A binder for this site on the ParB-like nuclease domain-containing protein from Cytophagales had to cope with mixed chemistry: polar histidines, an open stretch of backbone, and aromatic rings set among charged side chains. The starting point was a 64-residue minibinder. Every structure and outcome here came from computational prediction, and none from the bench.

Target: MNLKAQLLELIKAEELDLLSSHKTLSLPVIERIYKKMRLNLRFGSIQVDKDIILNGHHRYLASRLANFPVDQVPGIKTAAKELIEWQNVELVEDDWDTEAKIRYLNKEDARYNDMSLEELLAKLDTIN

Starting binder: MIKLTPEQFRGVVRVGLDVPPIRDGNISAFRVTVEINGEEETIVAELQDDDTWKVIDSKPASEN

A model of the two together, with the target as the first chain:
């Protein structure tokens, strides 16, 4: 079962305890985070307001799919005033990350996990 | 142009990484509207060649 199908099963089962404030999310972004979580790489807290995600939607979904905890902290309010039920969130195949953004994120993720970029890239190669 | 503390800037980037990107050629950029110092600000940031983000535009949301 591919990643999209697994996410849709989570949504159908109503096992998600937070609500989205975004109408679309990028499956390739979720998948990259998911793979890093499967390699036991930790991520920073997502930001919430009560039960609404303000940012970190991709990390939240990846964390639920990987059964890998991500902390929640109160965040800066965004202009998003909509509550979006997960069944109404479109999981798009469009990759939101350029190669430059992926490199930036790999550097940030390596720093967060107390490793060099080279070490992180070597770990990522073990799953492809 | 709005001035952001380092913490505010990092928060803006975290929000921007969670939204659809600006689709204008090969640029890696985002646009977000967030509350800064009690006021809604629309901020545009662009990823630079040295892997840093730079605010390239900002304005109060009330000025749209």
């Amino acid at each position: 079962m591919n990643l999209k199908a697994q996410l849709l099963e989570l949504i159908k089962a109503e096992e998600l305890d937070l609500l989205s404030s975004h109408k679309t999310l990028s499956l390739p972004v979720i998948e990259r985070i998911y793979k890093k979580m499967r390699l036991n790489l930790r991520f920073g807290s997502i930001q919430v307001d009560k039960d609404i995600i303000l940012n970190g939607h991709h990390r939240y979904l990846a964390s639920r799919l990987a059964n890998f905890p991500v902390d929640q902290v109160p965040g800066i309010k965004t202009a998003a005033k909509e509550l979006i039920e997960w069944q109404n969130v479109e999981l798009v195949e469009d990759d939101w990350d350029t190669e430059a953004k992926i490199r930036y994120l790999n550097k940030e993720d390596a720093r967060y996990n107390d490793m060099s970029l080279e070490e992180l890239l070597a770990k990522l190669d073990t799953i492809n | 142009m709005i001035k952001l503390t380092p913490e505010q800037f990092r928060g803006v980037v975290r929000v921007g990484l969670d939204v659809p990107p600006i689709r204008d050629g090969n640029i890696s950029a985002f646009r977000v509207t967030v509350e800064i110092n009690g006021e809604e600000e629309t901020i545009v940031a662009e990823l630079q060649d040295d892997d840093t983000w730079k605010v390239i535009d900002s304005k109060p949301a009330s000025e749209n």

In the starting model, binder D18 hydrogen-bonded into the target's histidine cluster, while binder T33 and E35 paired backbones with target A79 and K77. Each candidate was compared with its parent, the best design up to that point.

The first candidate combined V to I at position 13, P to Y at 21, S to Y at 28 and E to W at 40, and was predicted to hold the target far more weakly. No reliable complex emerged. Binder P21 had rested against target W96, and binder S28 had hydrogen-bonded to target T98. Larger side chains may have crowded these spots, but no single mutation could be blamed.

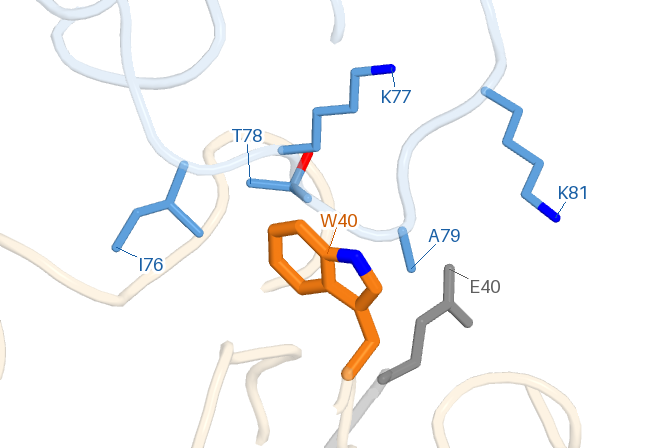
E to W at position 40 overlaid on the parent's pose near target I76, K77 and A79, with the old side chain gray, the new orange and target residues blue. Dashes in these pictures mark polar contacts in a single prediction; a bond that most other predictions lack is treated as absent in the text.

A candidate with D to E at position 18, P to F at 21, E to N at 35 and W to K at 53 looked likely to bind far less avidly. Its placement was uncertain. It altered the histidine contact, the backbone-pairing strand and binder W53's contact with target Y104 all at once, leaving the cause unresolved.

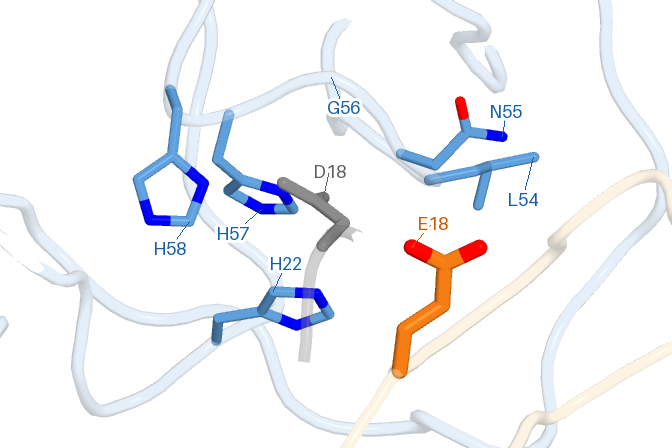
D to E at position 18 overlaid on the parent's pose beside target H22, H57 and H58.

When D to M at position 18 was modeled alone, the complex was greatly destabilized and had no dependable arrangement. From the binder's helix, aspartate had hydrogen-bonded to target H22, H57 and H58 and to the backbone of G56 and H57. Methionine lacks the carboxylate, which probably explained the loss.

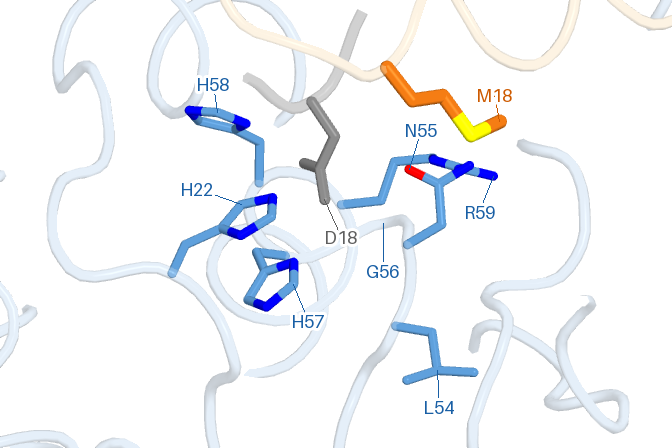
D to M at position 18 among target H22, G56, H57 and H58.

For I in place of P at position 20, the predicted consequence was a large loss, with no trustworthy docking. This loop proline had lain against target W96. Isoleucine is also nonpolar, so proline's ring shape or backbone rigidity may have mattered.

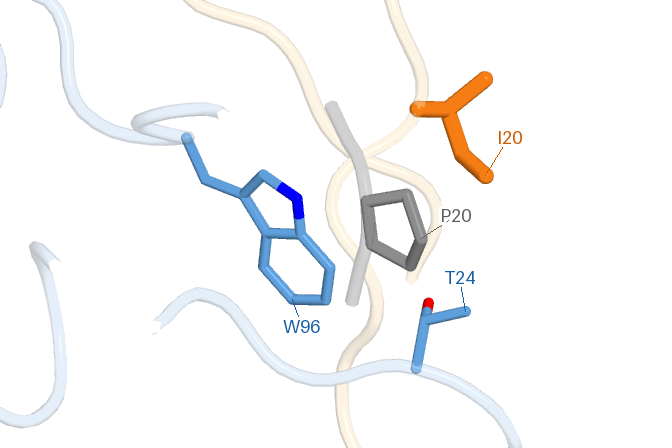
P to I at position 20 overlaid on the parent's pose near target T24 and W96.

V to Y at position 19 yielded a binder expected to grip much less firmly. The loop valine had only grazed target H22 and W96. Tyrosine leaned on H22, but binder D18 lost its side-chain hydrogen bond to that histidine, suggesting that the new contact displaced a more valuable one.

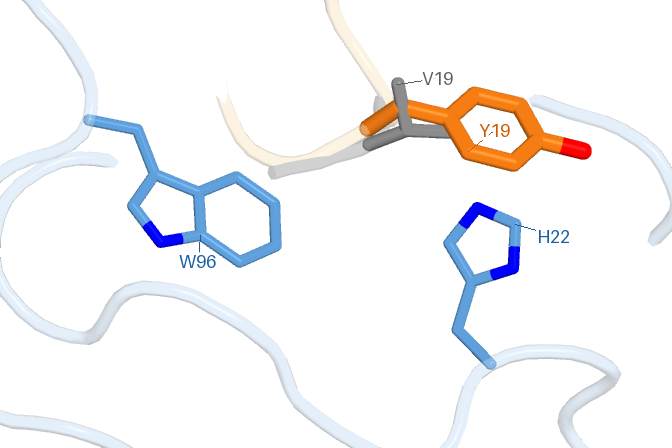
V to Y at position 19 beside target H22 and W96.

In predicted binding, R to Q at position 14 was an improvement, and this candidate became the parent. The helix arginine had merely brushed target Q47 and N55, whereas glutamine hydrogen-bonded to target R59. A neutral amide plausibly suited that positive neighbor better than another positive charge.

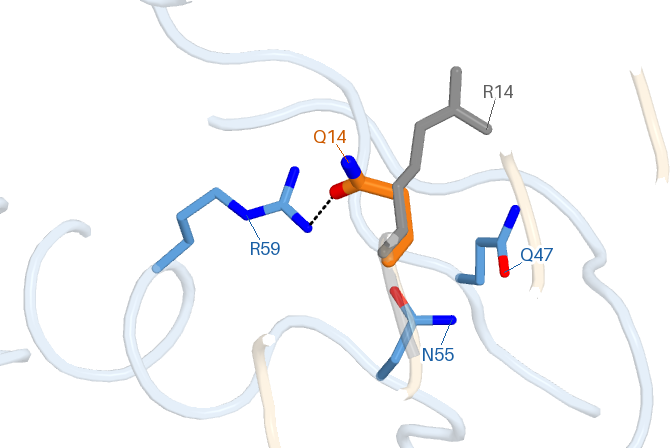
R to Q at position 14 with target Q47, N55 and R59.

With E to R at position 7, the target was predicted to be held about equally tightly, so the parent stayed. Neither side chain made lasting target contact from this helix position.

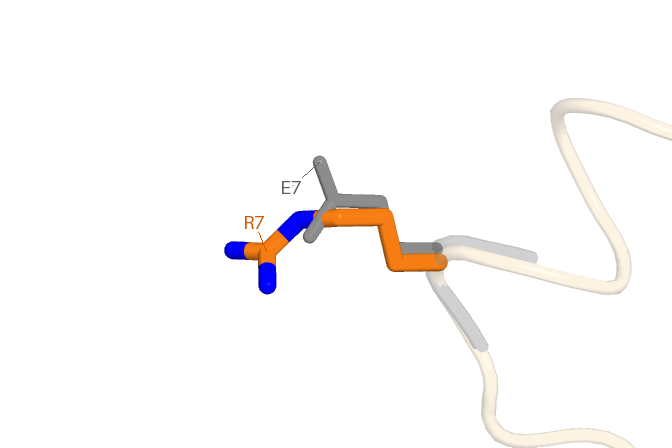
E to R at position 7, with no target residue close enough to draw.

The candidate with D to Y at position 18 appeared likely to bind far less avidly, and its position on the target was unresolved. Tyrosine can hydrogen-bond, but its bulky neutral ring presumably could not reproduce aspartate's compact network with the target histidines.

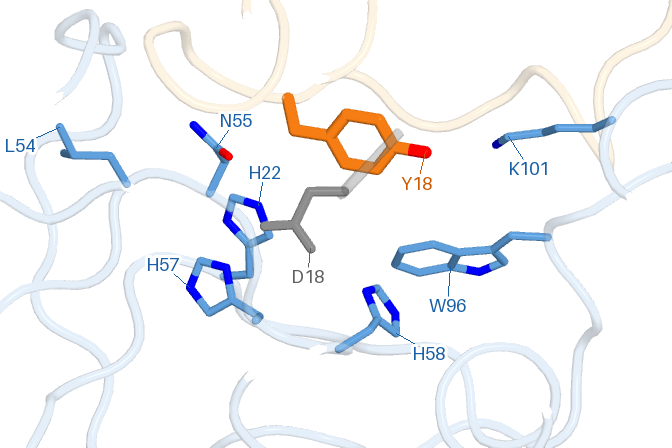
D to Y at position 18 overlaid on the parent's pose near target H22, H57, H58 and W96.

When D to M at position 18 was modeled again, now alongside Q14, the complex was sharply destabilized. No credible pose formed, so binder Q14 apparently could not compensate for the missing carboxylate.

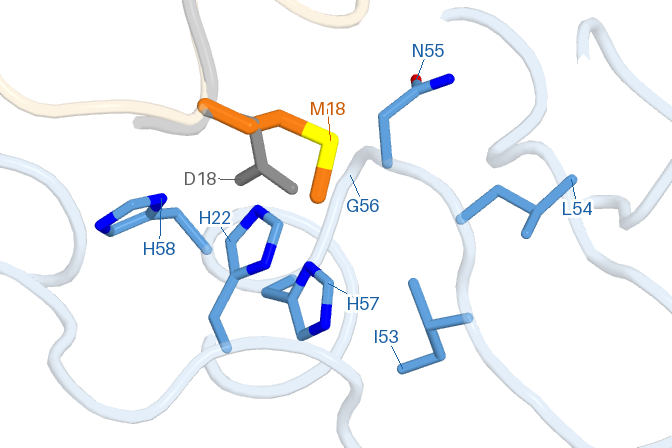
D to M at position 18 overlaid on the parent's pose beside target H22, N55, H57 and H58.

Combining P to E at position 21, E to D at 40, L to E at 47 and D to K at 49 brought a large predicted loss and no settled complex. Binder P21 had touched target W96, and binder L47 had nestled against target A100, K101 and Y104. Charging those nonpolar contacts may have hurt, though neither mutation was isolated.

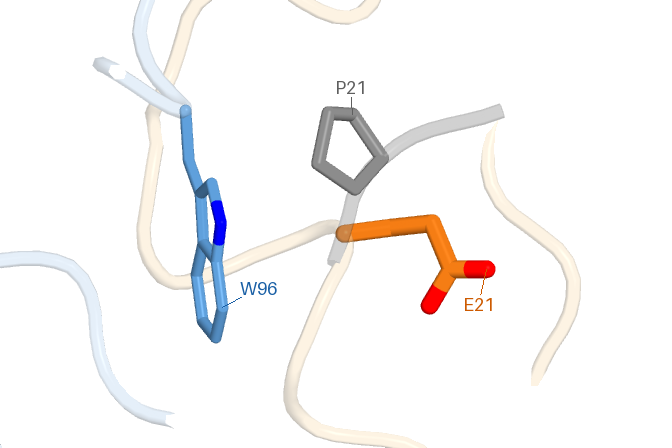
P to E at position 21 overlaid on the parent's pose next to target W96.

V to A at position 15, V to S at 19, P to E at 20 and V to I at 34 produced a binder expected to grip less firmly. Binder A15 kept target N55 but lost T78, S19 only skimmed target H22, and I34 lost target I76. Binder E20 still met target W96, and new hydrogen bonds elsewhere did not rescue the combination.

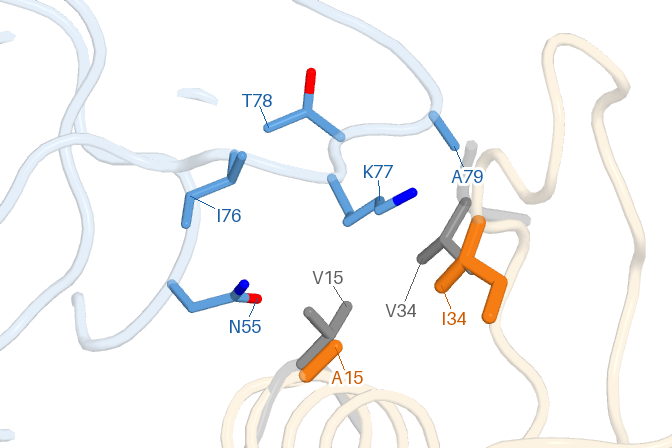
V to I at position 34 and V to A at 15, with target N55, I76 and T78.

Alone, V to I at position 34 was a step backward in predicted binding. Valine, on the binder's first strand, had sat against target I76, while isoleucine only brushed target K77. The extra carbon seemed to fit poorly beside the paired backbones.

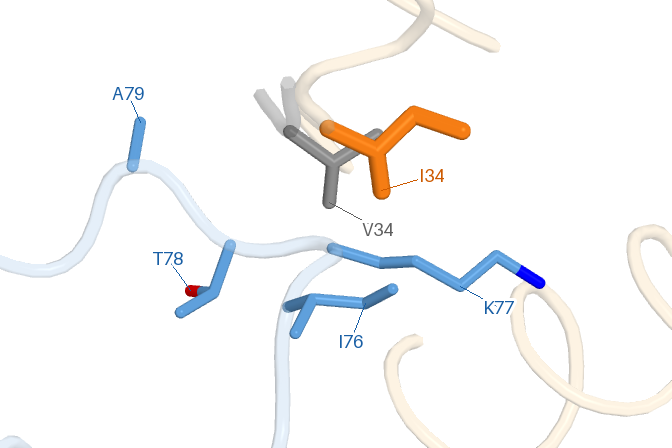
V to I at position 34 beside target I76, K77 and A79.

With L to I at position 17, the target was predicted to be held more weakly. The helix leucine had reached target K101 and L105, but isoleucine kept only K101. Branching nearer the backbone probably cost it that hydrophobic contact.

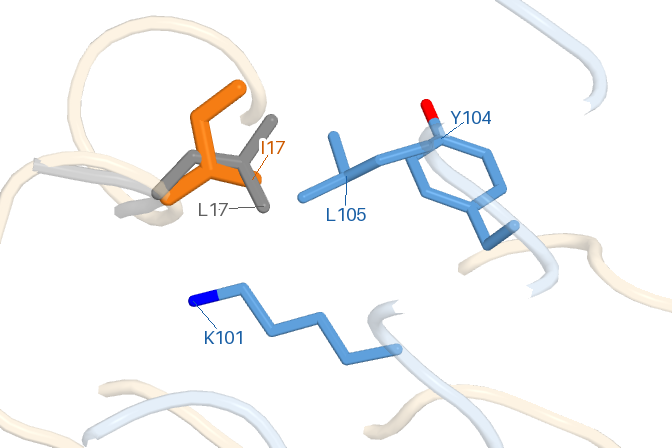
L to I at position 17 facing target K101, Y104 and L105.

A candidate with S to V at position 28, E to W at 41, E to Q at 46 and T to S at 52 was likely to bind about as well as the parent, which was retained. Binder V28 traded the hydrogen bond to target T98 for contact with target K101, and the other mutated residues stayed clear. Binder D51 and W53 gained contacts with target Y104 while binder L17 and L47 lost some of theirs, perhaps evening things out.

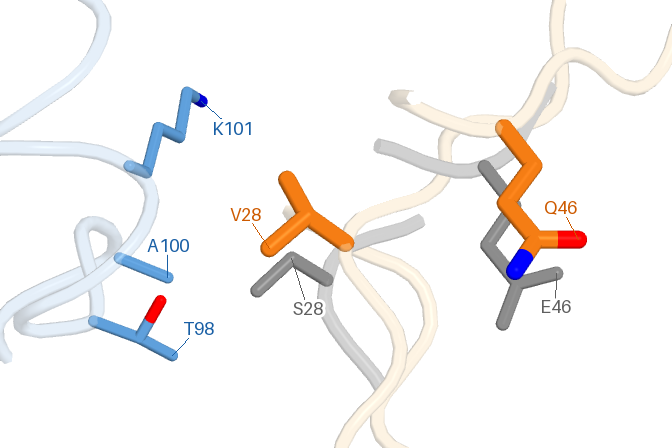
S to V at position 28 and E to Q at 46, with target T98, A100 and K101.

When D to P at position 18 was modeled, the complex was severely destabilized and could not be placed reliably. Proline removes both the carboxylate and the backbone NH, so it probably could not sustain the hydrogen bonds around target H22 and H57.

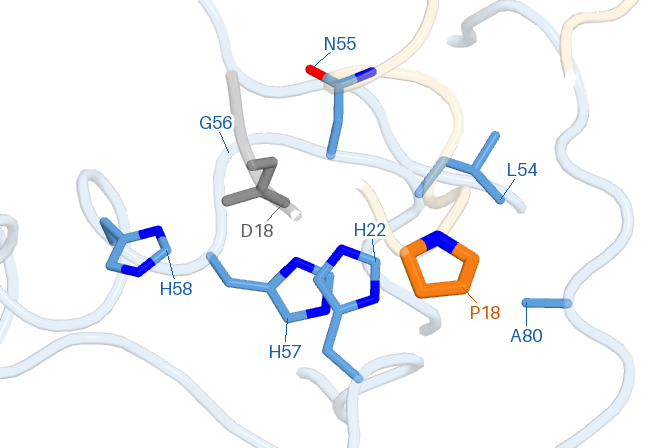
D to P at position 18 overlaid on the parent's pose among target H22, H57 and H58.

Together, Q to L at position 14, L to I at 17, R to K at 23 and L to F at 47 gave a large predicted loss, with no convincing bound structure. Leucine could not keep the hydrogen bond to target R59, and binder I17 had already fared poorly alone. The contributions of binder K23 and F47 remained unknown.

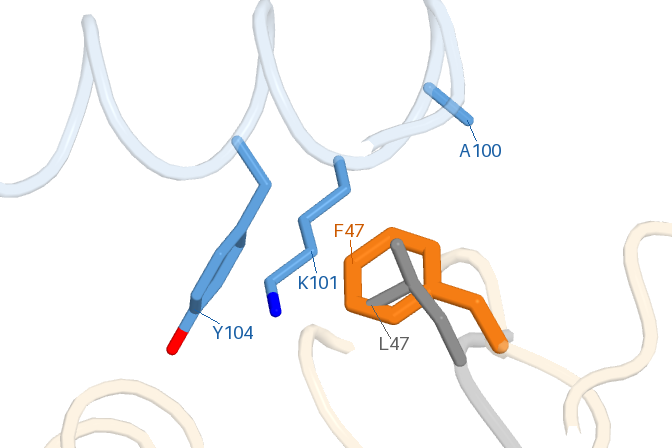
L to F at position 47 beside target A100, K101 and Y104.

E to R at position 7, R to K at 23, S to T at 28 and E to W at 41 yielded a binder expected to grip more firmly, and all were carried forward. Binder K23, in the loop, kept the salt bridge to target D94. Binder T28, on the first strand, kept the hydrogen bond to target T98 and added contact with target K101, while binder R7 and W41 made no lasting contact. Elsewhere, binder L17 gained target Y104, L17 and L47 left target K101, and V34 left target I76. Threonine's hydroxyl plus methyl offered a plausible explanation, but it was never tested alone.

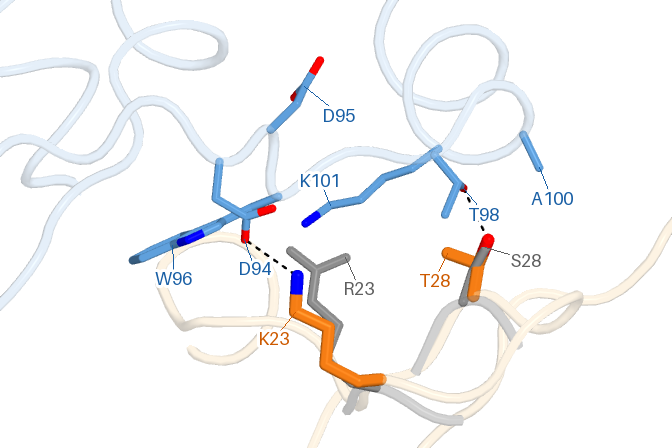
S to T at position 28 and R to K at 23, with target D94, T98 and K101.

In predicted binding, E to Q at position 46 was neither a gain nor a loss, and it was not kept. Neither residue engaged the target from this spot on the second strand.

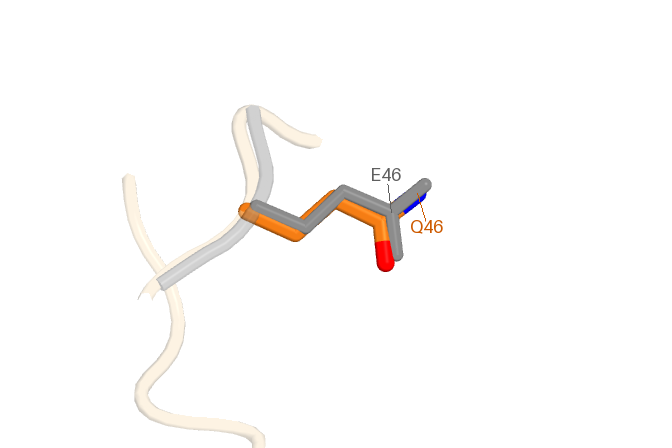
E to Q at position 46, with no target residue within drawing range.

With L to Q at position 47, the target was predicted to be held far more weakly. Leucine, on the second strand, had covered target A100 and Y104. Glutamine stayed against A100 and hydrogen-bonded to its backbone but lost Y104, while binder L17 lost target L105 and binder V34 regained target I76. The polar bond seemed a poor exchange for hydrophobic contact.

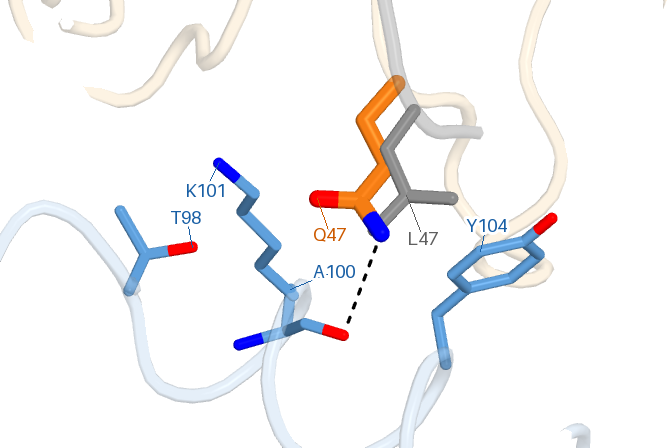
L to Q at position 47 near target A100, K101 and Y104.

The best design overall carried R7, Q14, K23, T28 and W41. It was predicted to bind far better than the starting binder, with a confidently modeled interface.

Final binder: MIKLTPRQFRGVVQVGLDVPPIKDGNITAFRVTVEINGEEWTIVAELQDDDTWKVIDSKPASEN

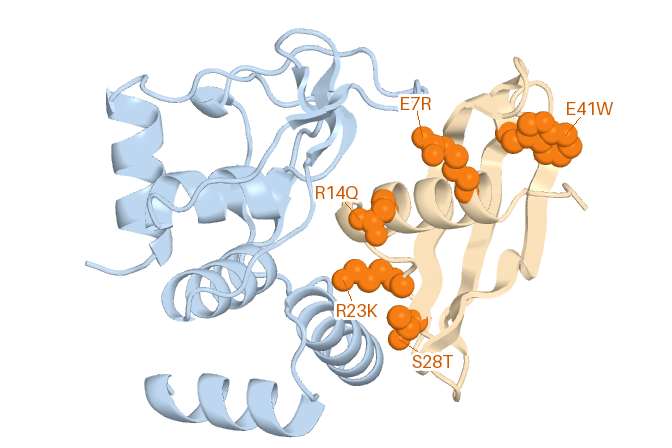
The final complex, with the target pale blue, the binder pale orange and side chains that differ from the start as orange spheres.

Above all, the predictions favored aspartate at binder position 18, facing target H22, H57 and H58. They also favored leucines at 17 and 47 against the target helix bearing Y104, proline at 20 against target W96, valines at 19 and 34, and neutral glutamine at 14 near target R59.

Other features of the best model were less directly tested. Binder P21 met target W96, W53 met Y104, and T33 and E35 paired with the target backbone. Binder K23 formed a salt bridge with target D94, as D51 did with R103 and K107, while T28 supplied a small hydroxyl for T98.

The predictions argued against replacing binder D18, putting a bulky ring at 19, using isoleucine at 17, 20 or 34, or making 47 polar. Mutations at noncontacting positions 7 and 46 made little predicted difference on their own.